# A nanobody against the DNA repair protein RadC

The surface this nanobody covers consists mainly of the end of a helix and the loop that follows it, with neighboring loops at the edges. It belongs to RadC, a DNA repair protein from Lachnospiraceae. All structures here are computed, and every change in binding reflects how a predictive model rates a variant's interface, with nothing measured.

Target sequence: MSKNNTIKEMYQEDRPYEKCERFGAENLTDAELLAVLLRTGTRGENSLQLAHRLIQSDLSGRGILNIHRWTFEQLTRVRGIGRVKAIQILCLSELAKRMARSAAVESLDFSQPDTIAKYYMEDMRHREKEILKLLLLNTRTRLIGEINVSTGTVDTALVSPRELFMEALQRNAVCIILLHNHPSGDPTPSLADVQITRRIYEAGALIGIELLDHIIIGDNCFVSMKEKGVFQ

Starting nanobody: QVQLVESGGGLVQAGGTLKLSCAASGSIDSFNQMAWYRQAPGKQRELVASIFSSGTTYYADSVKGRFTISKDNAENTLYLRMNSLKPEDTAVYYCKAIRRTEEKSYIYWGQGTQVTVSS

Predicted complex (target, then binder):
């Protein structure tokens, strides 16, 4: 006899959705939250039962708190977790990771070159390609957005100030920072780096959005164009 | 509503010095940028110099080395010290201020003060 043939068991998969609607997501357990994401169960098991079993399968014993360490291979070995459910869980983990990073970075004051360089050093120092980023800051010099302006072999003299400042204005940025890496590991500014810095600085003065700095990331070292006097 | 009132303009001989003032009706600490613009007869208004709340300054190439922008937060006043004046500096000089919030930006202009440089 199937464990899931009762009328009560037929309605169990609807309870997390109804509980969320009536009382809010904050009142759901970890298993109930996962059950909503998984949506359906598997043979002989509803989505809540599958969610409980997935949480219990975590070898660390931390359950959902260890979601960032779950891999596609580990997930698909869990009975009832196929390709689609595994991808859904991996995407949830990535969203949570991005949200946690955003909350942490909002507390950082990007008015100091050292703070900027420390935050981006590990992400950028080993990149094989040159990446130019636009950092958008608020009145308290906190990061409110970042945009990759260019990737790969790029002539920075061709970067459009109009497009950069349109992004800044749309997001109500008060000031901006340019950030890029040199794959060589040597952060010494090129002539093109100086030229783009001056173009953006001058456009910012016209628009009223300050270019606070242009930071070049090398291998565990950096250069601040403002400290080099390029903004004169 | 913030009001900006320029003063210190006038007639001066070439090579002379003049100091413009822009008094704000409220605290200038709230402005992200203050600036001086000028407009000669028949020409478009052009940026002369600006100063951000950080203290960072910008100068147009035509005035670099001759003009100095500064502000006094205690007096809520923006200044432009103009040295080595030339006849081509003759214009109406305007004070501008920008306050940006997370919701919108506010731009304020003064009425202007005339600067005339005779040869």
């Amino acid at each position: 006899m199937s464990k899931n043939n009762t009328i009560k068991e037929m309605y169990q998969e609807d309870r997390p959705y109804e509980k969320c609607e009536r009382f809010g997501a904050e009142n759901l357990t970890d298993a109930e939250l996962l059950a909503v994401l998984l949506r359906t169960g598997t043979r002989g098991e509803n989505s809540l039962q599958l969610a409980h079993r997935l949480i219990q399968s975590d070898l660390s014993g931390r359950g959902i708190l260890n979601i960032h360490r779950w891999t596609f291979e580990q997930l698909t070995r869990v009975r009832g977790i196929g390709r689609v459910k595994a991808i859904q869980i991996l995407c949830l983990s990535e969203l949570a990771k991005r949200m946690a990073r955003s909350a942490a970075v909002e507390s950082l004051d990007f008015s100091q070159p050292d703070t900027i360089a420390k935050y981006y050093m590990e992400d950028m120092r080993h990149r094989e390609k040159e990446i130019l980023k636009l950092l958008l800051l608020n009145t308290r010099t906190r990061l409110i957005g970042e945009i990759n302006v260019s990737t790969g072999t790029v002539d920075t003299a061709l970067v459009s100030p109009r497009e950069l400042f349109m992004e800044a204005l749309q997001r109500n940025a008060v000031c901006i920072i340019l950030l890029h890496n040199h794959p060589s590991g040597d952060p010494t500014p090129s002539l093109a780096d100086v030229q783009i810095t001056r173009r953006i600085y001058e456009a910012g003065a016209l628009i009223g959005i300050e270019l606070l700095d242009h930071i070049i990331i090398g291998d565990n070292c950096f250069v601040s164009m403002k400290e080099k006097g390029v903004f004169q | 509503q913030v009001q900006l009132v320029e003063s210190g303009g006038g007639l001066v001989q070439a090579g002379g010095t003049l100091k413009l003032s822009c008094a704000a009706s409220g605290s200038i600490d709230s402005f992200n940028q203050m600036a001086w613009y000028r407009q000669a007869p028949g020409k478009q208004r052009e940026l002369v110099a600006s100063i951000f709340s950080s203290g960072t300054t910008y100068y147009a190439d035509s005035v670099k080395g001759r003009f100095t922008i500064s502000k006094d937060n205690a007096e809520n006043t923006l200044y432009l010290r103009m040295n080595s004046l030339k006849p081509e500096d003759t214009a109406v000089y305007y004070c501008k201020a920008i306050r940006r919030t997370e919701e919108k930006s506010y731009i304020y202009w003064g009425q202007g003060t005339q600067v005339t440089v005779s040869s």

Numbering runs sequentially along each chain, so residues up to 119 below are the binder's and higher numbers are the target's. Each round mutates the reference, meaning the best design so far, and is compared with it.

## Round 1: N32F and I98F

The binder's N32 (CDR1) grazes target T139 and V174, while I98 (CDR3) brushes target I207 and G208. What happens if both become phenylalanine?

Prediction: The pair is computed to be strongly unfavorable, and the starting design remains the reference. No reliable complex emerges. One or both rings may be too bulky for these spots.

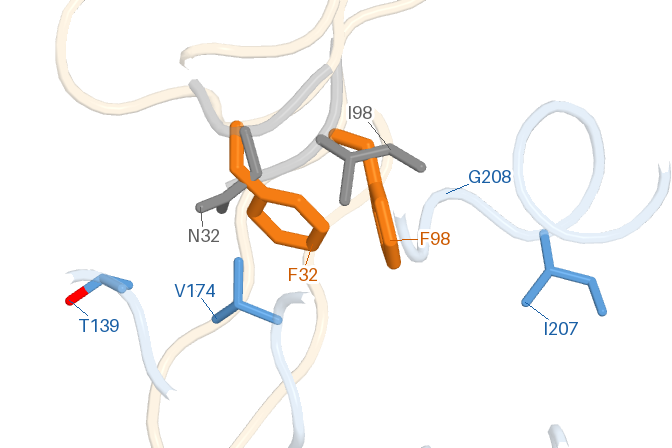
N32F and I98F near target T139, V174, I207 and G208, with old side chains gray, new ones orange and target residues blue. In every panel, a dashed line is a polar contact in that particular model; some don't hold up in repeat predictions, and the text doesn't count them.

## Round 2: S30I and Q33N

In CDR1, S30 makes no lasting contact, and Q33 hydrogen-bonds to the backbone of target A205. How do isoleucine and a shorter amide fare?

Prediction: The computed effect is about neutral, so the reference stands. I30 stays off the target, and N33 rests against G208 without the hydrogen bond, suggesting that this bond is dispensable.

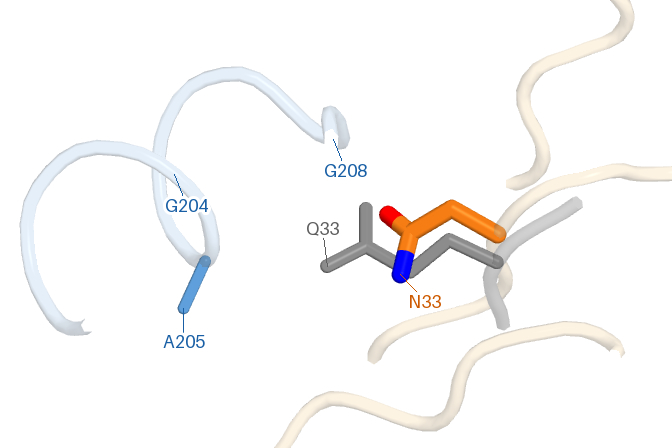
Q33N beside target G204, A205 and G208.

## Round 3: S54D and R100I

S54 (CDR2) hydrogen-bonds to target E210. R100 (CDR3) bonds to the backbone of target I207 and G208 and lies against I209. What follows from S54D with R100I?

Prediction: This combination is computed to be highly unfavorable and is dropped, having no credible docked position. Aspartate could repel E210, and isoleucine cannot donate arginine's hydrogen bonds to the carbonyls at the helix end. Either might be responsible.

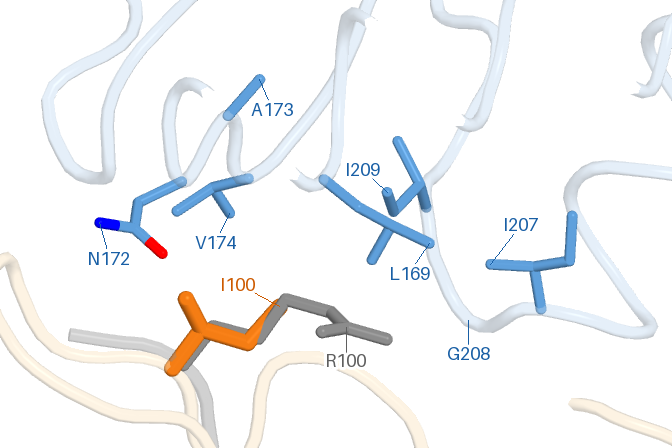
R100I overlaid on the reference pose, near target I207, G208 and I209.

## Round 4: T56I and R100G

T56 (CDR2) also hydrogen-bonds to target E210, and R100 holds the backbone of I207 and G208. What do isoleucine at 56 and glycine at 100 do?

Prediction: Again the computed result is strongly unfavorable, with no dependable pose, and the reference is kept. Arginine's removal is the common thread with round 3, though T56I may contribute.

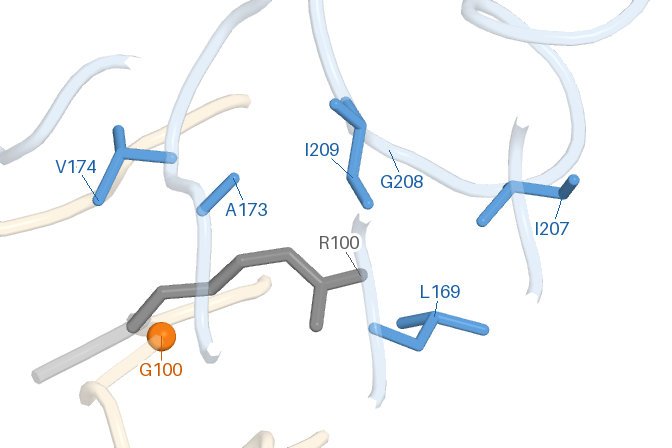
R100G superimposed on the reference pose, facing target L169, I207, G208 and I209.

## Round 5: D29S and K104G

Neither D29 (CDR1) nor K104 (CDR3) touches the target consistently. Does removing their charges matter?

Prediction: The change is computed to be roughly neutral and is not retained. S29 remains clear of the target, G104 skims N172, and the binder's Y58 stops packing against target Y201. Both mutated positions appear peripheral.

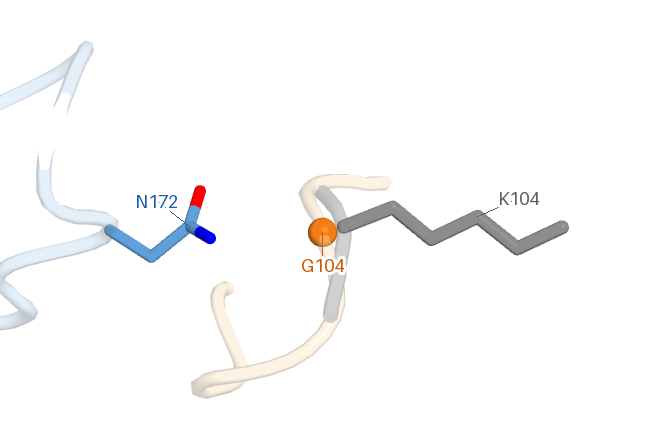
K104G near target N172.

## Round 6: F52L and S54Y

F52 (CDR2) lies across target A205, G208, I209 and E210, and nearby S54 bonds to E210. How does the interface respond to leucine at 52 and tyrosine at 54?

Prediction: These mutations are computed to be very unfavorable and are discarded. The binder finds no convincing placement. Leucine may cover this shallow patch less well than a flat ring, or tyrosine may crowd the space by E210.

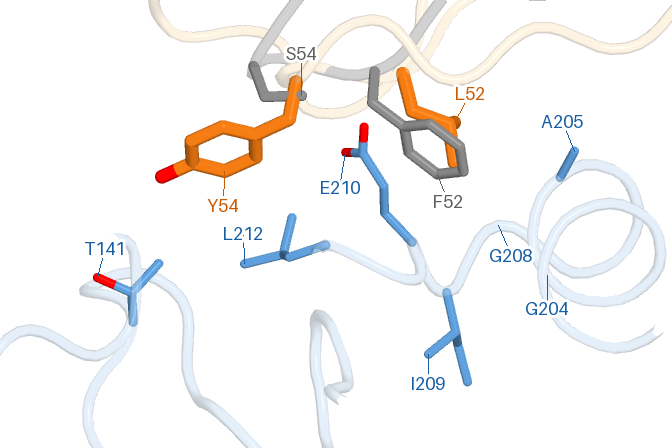
F52L and S54Y with target A205, G208, I209 and E210.

## Round 7: F52W and Y58F

F52 covers target A205 and G208 through E210, while Y58 (CDR2) sits on target Y201, E202 and A205. What comes of exchanging both rings for other aromatics?

Prediction: Neutral, or nearly so, is the computed outcome, leaving the reference unchanged. W52 keeps the old contacts and adds G204, F58 packs as tyrosine did, and the binder's T56 loses its bond to E210. Retaining the rings plausibly preserves the fit.

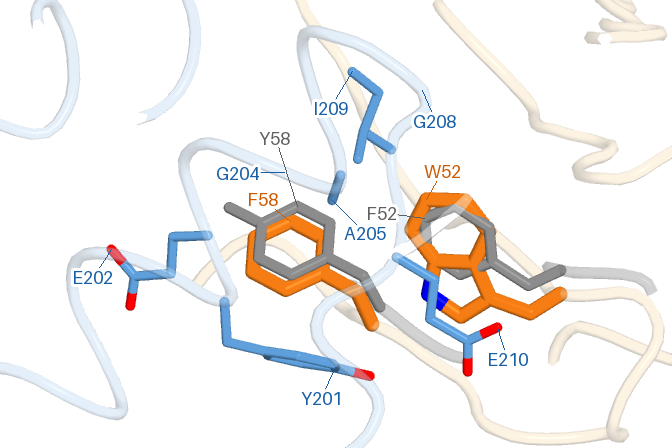
F52W and Y58F against target Y201, E202, G204, A205 and G208.

## Round 8: Q33E and K96I

Q33 bonds to the backbone of target A205, and K96 (CDR3) lightly touches target L206. What is the effect of glutamate at 33 and isoleucine at 96?

Prediction: The effect is computed to be severely unfavorable, with no trustworthy complex, so neither is kept. Since round 2 tolerates losing Q33's bond, likelier causes are a negative charge near backbone carbonyls or the loss of lysine.

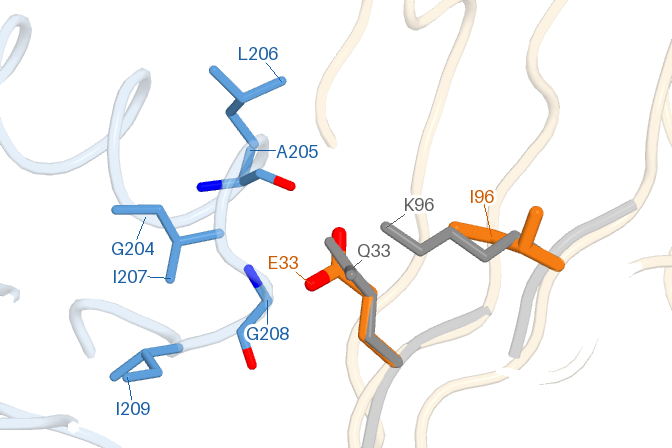
Q33E and K96I overlaid on the reference pose, by target A205, L206 and G208.

## Round 9: S53I and T56G

In CDR2, S53 has no persistent target contact, while T56 hydrogen-bonds to target E210. How does S53I with T56G compare?

Prediction: Together they are computed to be favorable, and this variant becomes the reference. I53 makes no stable contact, and G56 only grazes Y201 and E210. The binder's Y58 gains a hydrogen bond to target E202, while F52 leaves I209. Glycine may let the loop settle differently, but neither mutation can be credited alone.

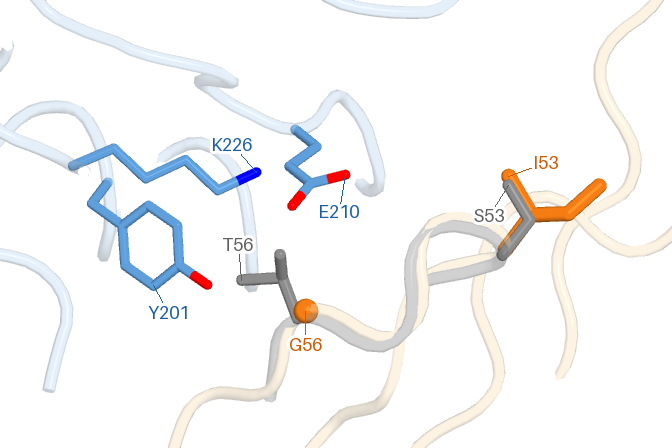
T56G and S53I with target Y201, E210 and K226.

## Round 10: Y58L and E103D

Y58 now packs against target Y201, E202 and A205 and hydrogen-bonds to E202. E103 (CDR3) brushes target N172. What do leucine and aspartate bring?

Prediction: The variant is computed to be unfavorable and is set aside. L58 retains Y201 and E202 but loses A205 and the hydrogen bond, while D103 still brushes N172. Elsewhere, binder L47 also loses A205, although F52 gains target Y201 and I98 gains I207. Poorer coverage of the helix is a plausible cause.

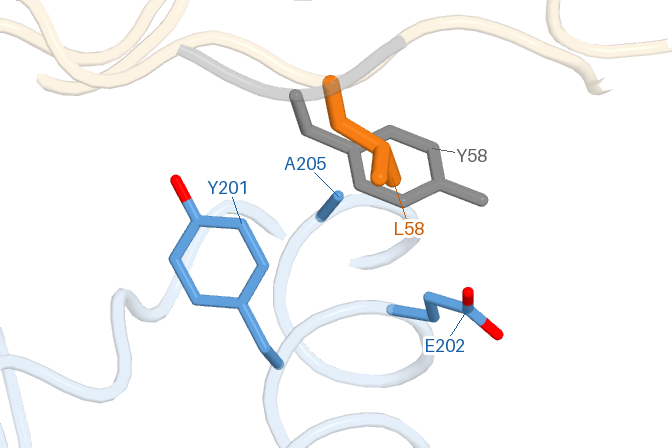
Y58L over target Y201, E202 and A205.

## Round 11: S54H and T101Y

S54 bonds to target E210, and T101 (CDR3) just reaches target N172. How do larger rings behave at these positions?

Prediction: An unfavorable change is computed, so the reference holds. H54 trades E210 for a bond to the T139 backbone and packing against T141 and L212, while Y101 scarcely meets N172. Binder N32, F52 and G56 gain contacts, and R100 loses I209. The added contacts do not explain the decline, but serine's bond to E210 may be worth more.

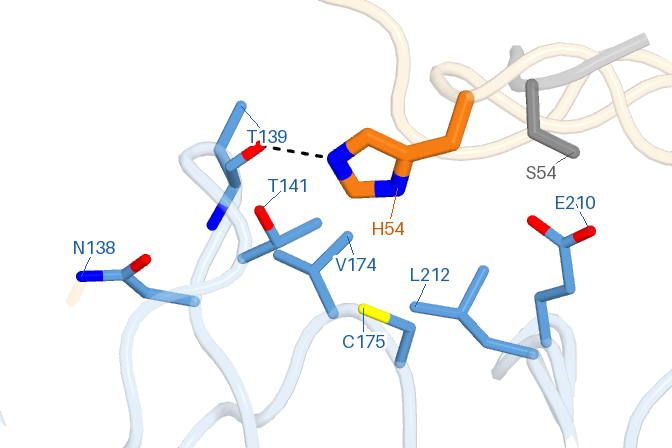
S54H among target T139, T141, E210 and L212.

## Round 12: S50H and F52N

S50 (CDR2) grazes target A205, and F52 rests on A205, G208 and E210. What results from histidine at 50 and asparagine at 52?

Prediction: Computed to be strongly unfavorable, the pair yields no reliable pose and goes no further. As in round 6, losing the ring at 52 is a suspect, though histidine could also crowd A205.

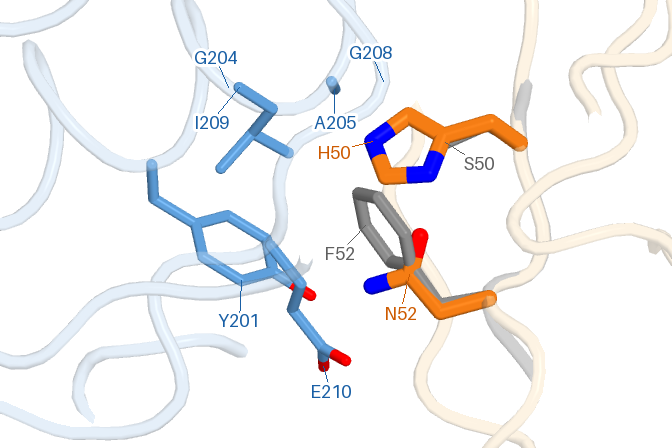
F52N and S50H placed on the reference pose, near target A205, G208 and E210.

## Round 13: T57W and T101Q

T57 (CDR2) bonds through its backbone to target Y201, while T101 lightly touches target N172. What happens with tryptophan and glutamine?

Prediction: The substitutions are computed to be unfavorable and are not adopted. W57 keeps the backbone bond and adds packing against Q232, and Q101 still only skims N172. These contacts leave the decline unexplained.

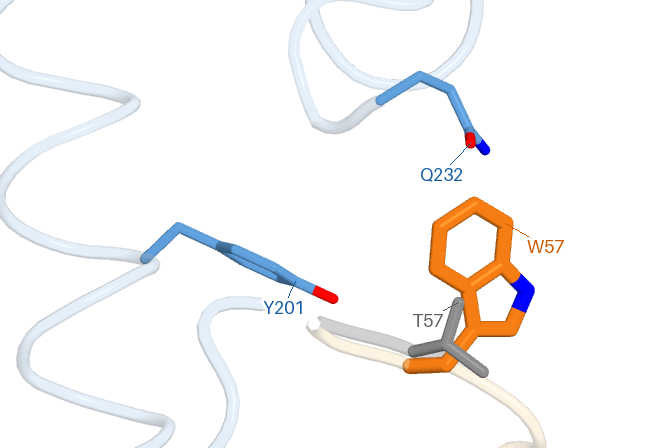
T57W next to target Y201 and Q232.

## Round 14: N32V and F52Y

N32 grazes target V174, and F52 covers target A205, G208 and E210. How do valine at 32 and tyrosine at 52 fare?

Prediction: This pairing is computed to be favorable and becomes the reference. Y52 hydrogen-bonds to the A205 backbone and packs against G208, I209 and E210, while V32 brushes G208. Binder R100 exchanges I209 for L169, Y58 loses its bond to E202, and E102 loses its backbone bond to N172. Tyrosine may help by adding a hydroxyl while keeping the ring, although valine's share is unknown.

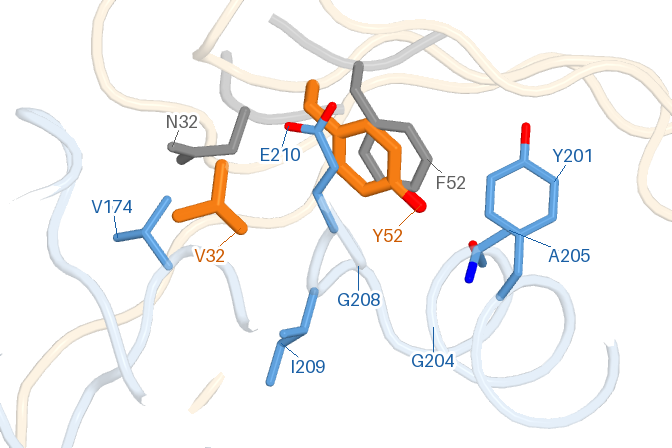
F52Y and N32V with target V174, A205, G208, I209 and E210.

## Round 15: D29E and Y52I

D29 has no regular target contact, whereas Y52 bonds to the target's A205 backbone and covers G208 through E210. What do glutamate at 29 and isoleucine at 52 do?

Prediction: The outcome is computed to be highly unfavorable, with no credible complex, and the reference stays. Since position 29 lies off the interface, losing the ring and hydroxyl at 52 is the likelier cause.

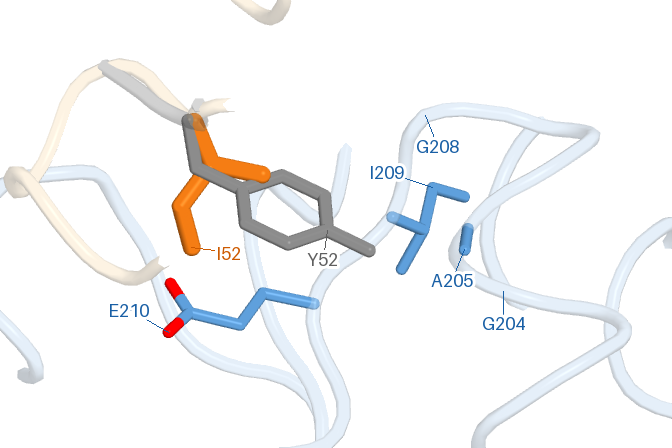
Y52I overlaid on the reference pose, beside target A205, G208, I209 and E210.

## What the predictions favor

The best design comes from round 14 and carries N32V, F52Y, S53I and T56G. Its modelled interface is confident and is computed to be far more favorable than the starting one.

Final nanobody: QVQLVESGGGLVQAGGTLKLSCAASGSIDSFVQMAWYRQAPGKQRELVASIYISGGTYYADSVKGRFTISKDNAENTLYLRMNSLKPEDTAVYYCKAIRRTEEKSYIYWGQGTQVTVSS

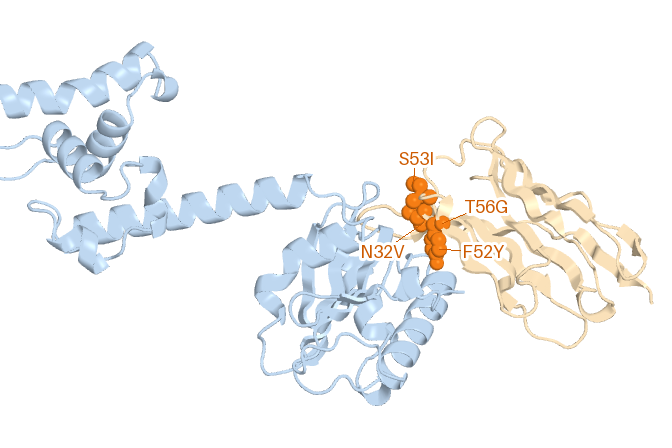
The final complex, with the target pale blue, the binder pale orange and side chains that differ from the start as orange spheres.

The predictions favor a binder that covers target Y201 through E210 and hydrogen-bonds to the exposed backbone at the helix end. Binder position 52 appears to need an aromatic ring, with tyrosine in the best design. Arginine suits position 100, where it bonds to the I207 and G208 backbone, and small, polar serine suits 54, facing E210. An aromatic at 58 covers the helix alongside framework L47. A neutral amide fits at 33, glycine is acceptable at 56, and framework K64 reaches target Q232.

Because mutations come in pairs, individual effects remain inferences. Still, the predictions argue against non-aromatic residues at 52, replacing R100, acids at 33 or 54, and adding bulk at 32, 50, 54, 57 or 98 simply to make more contact.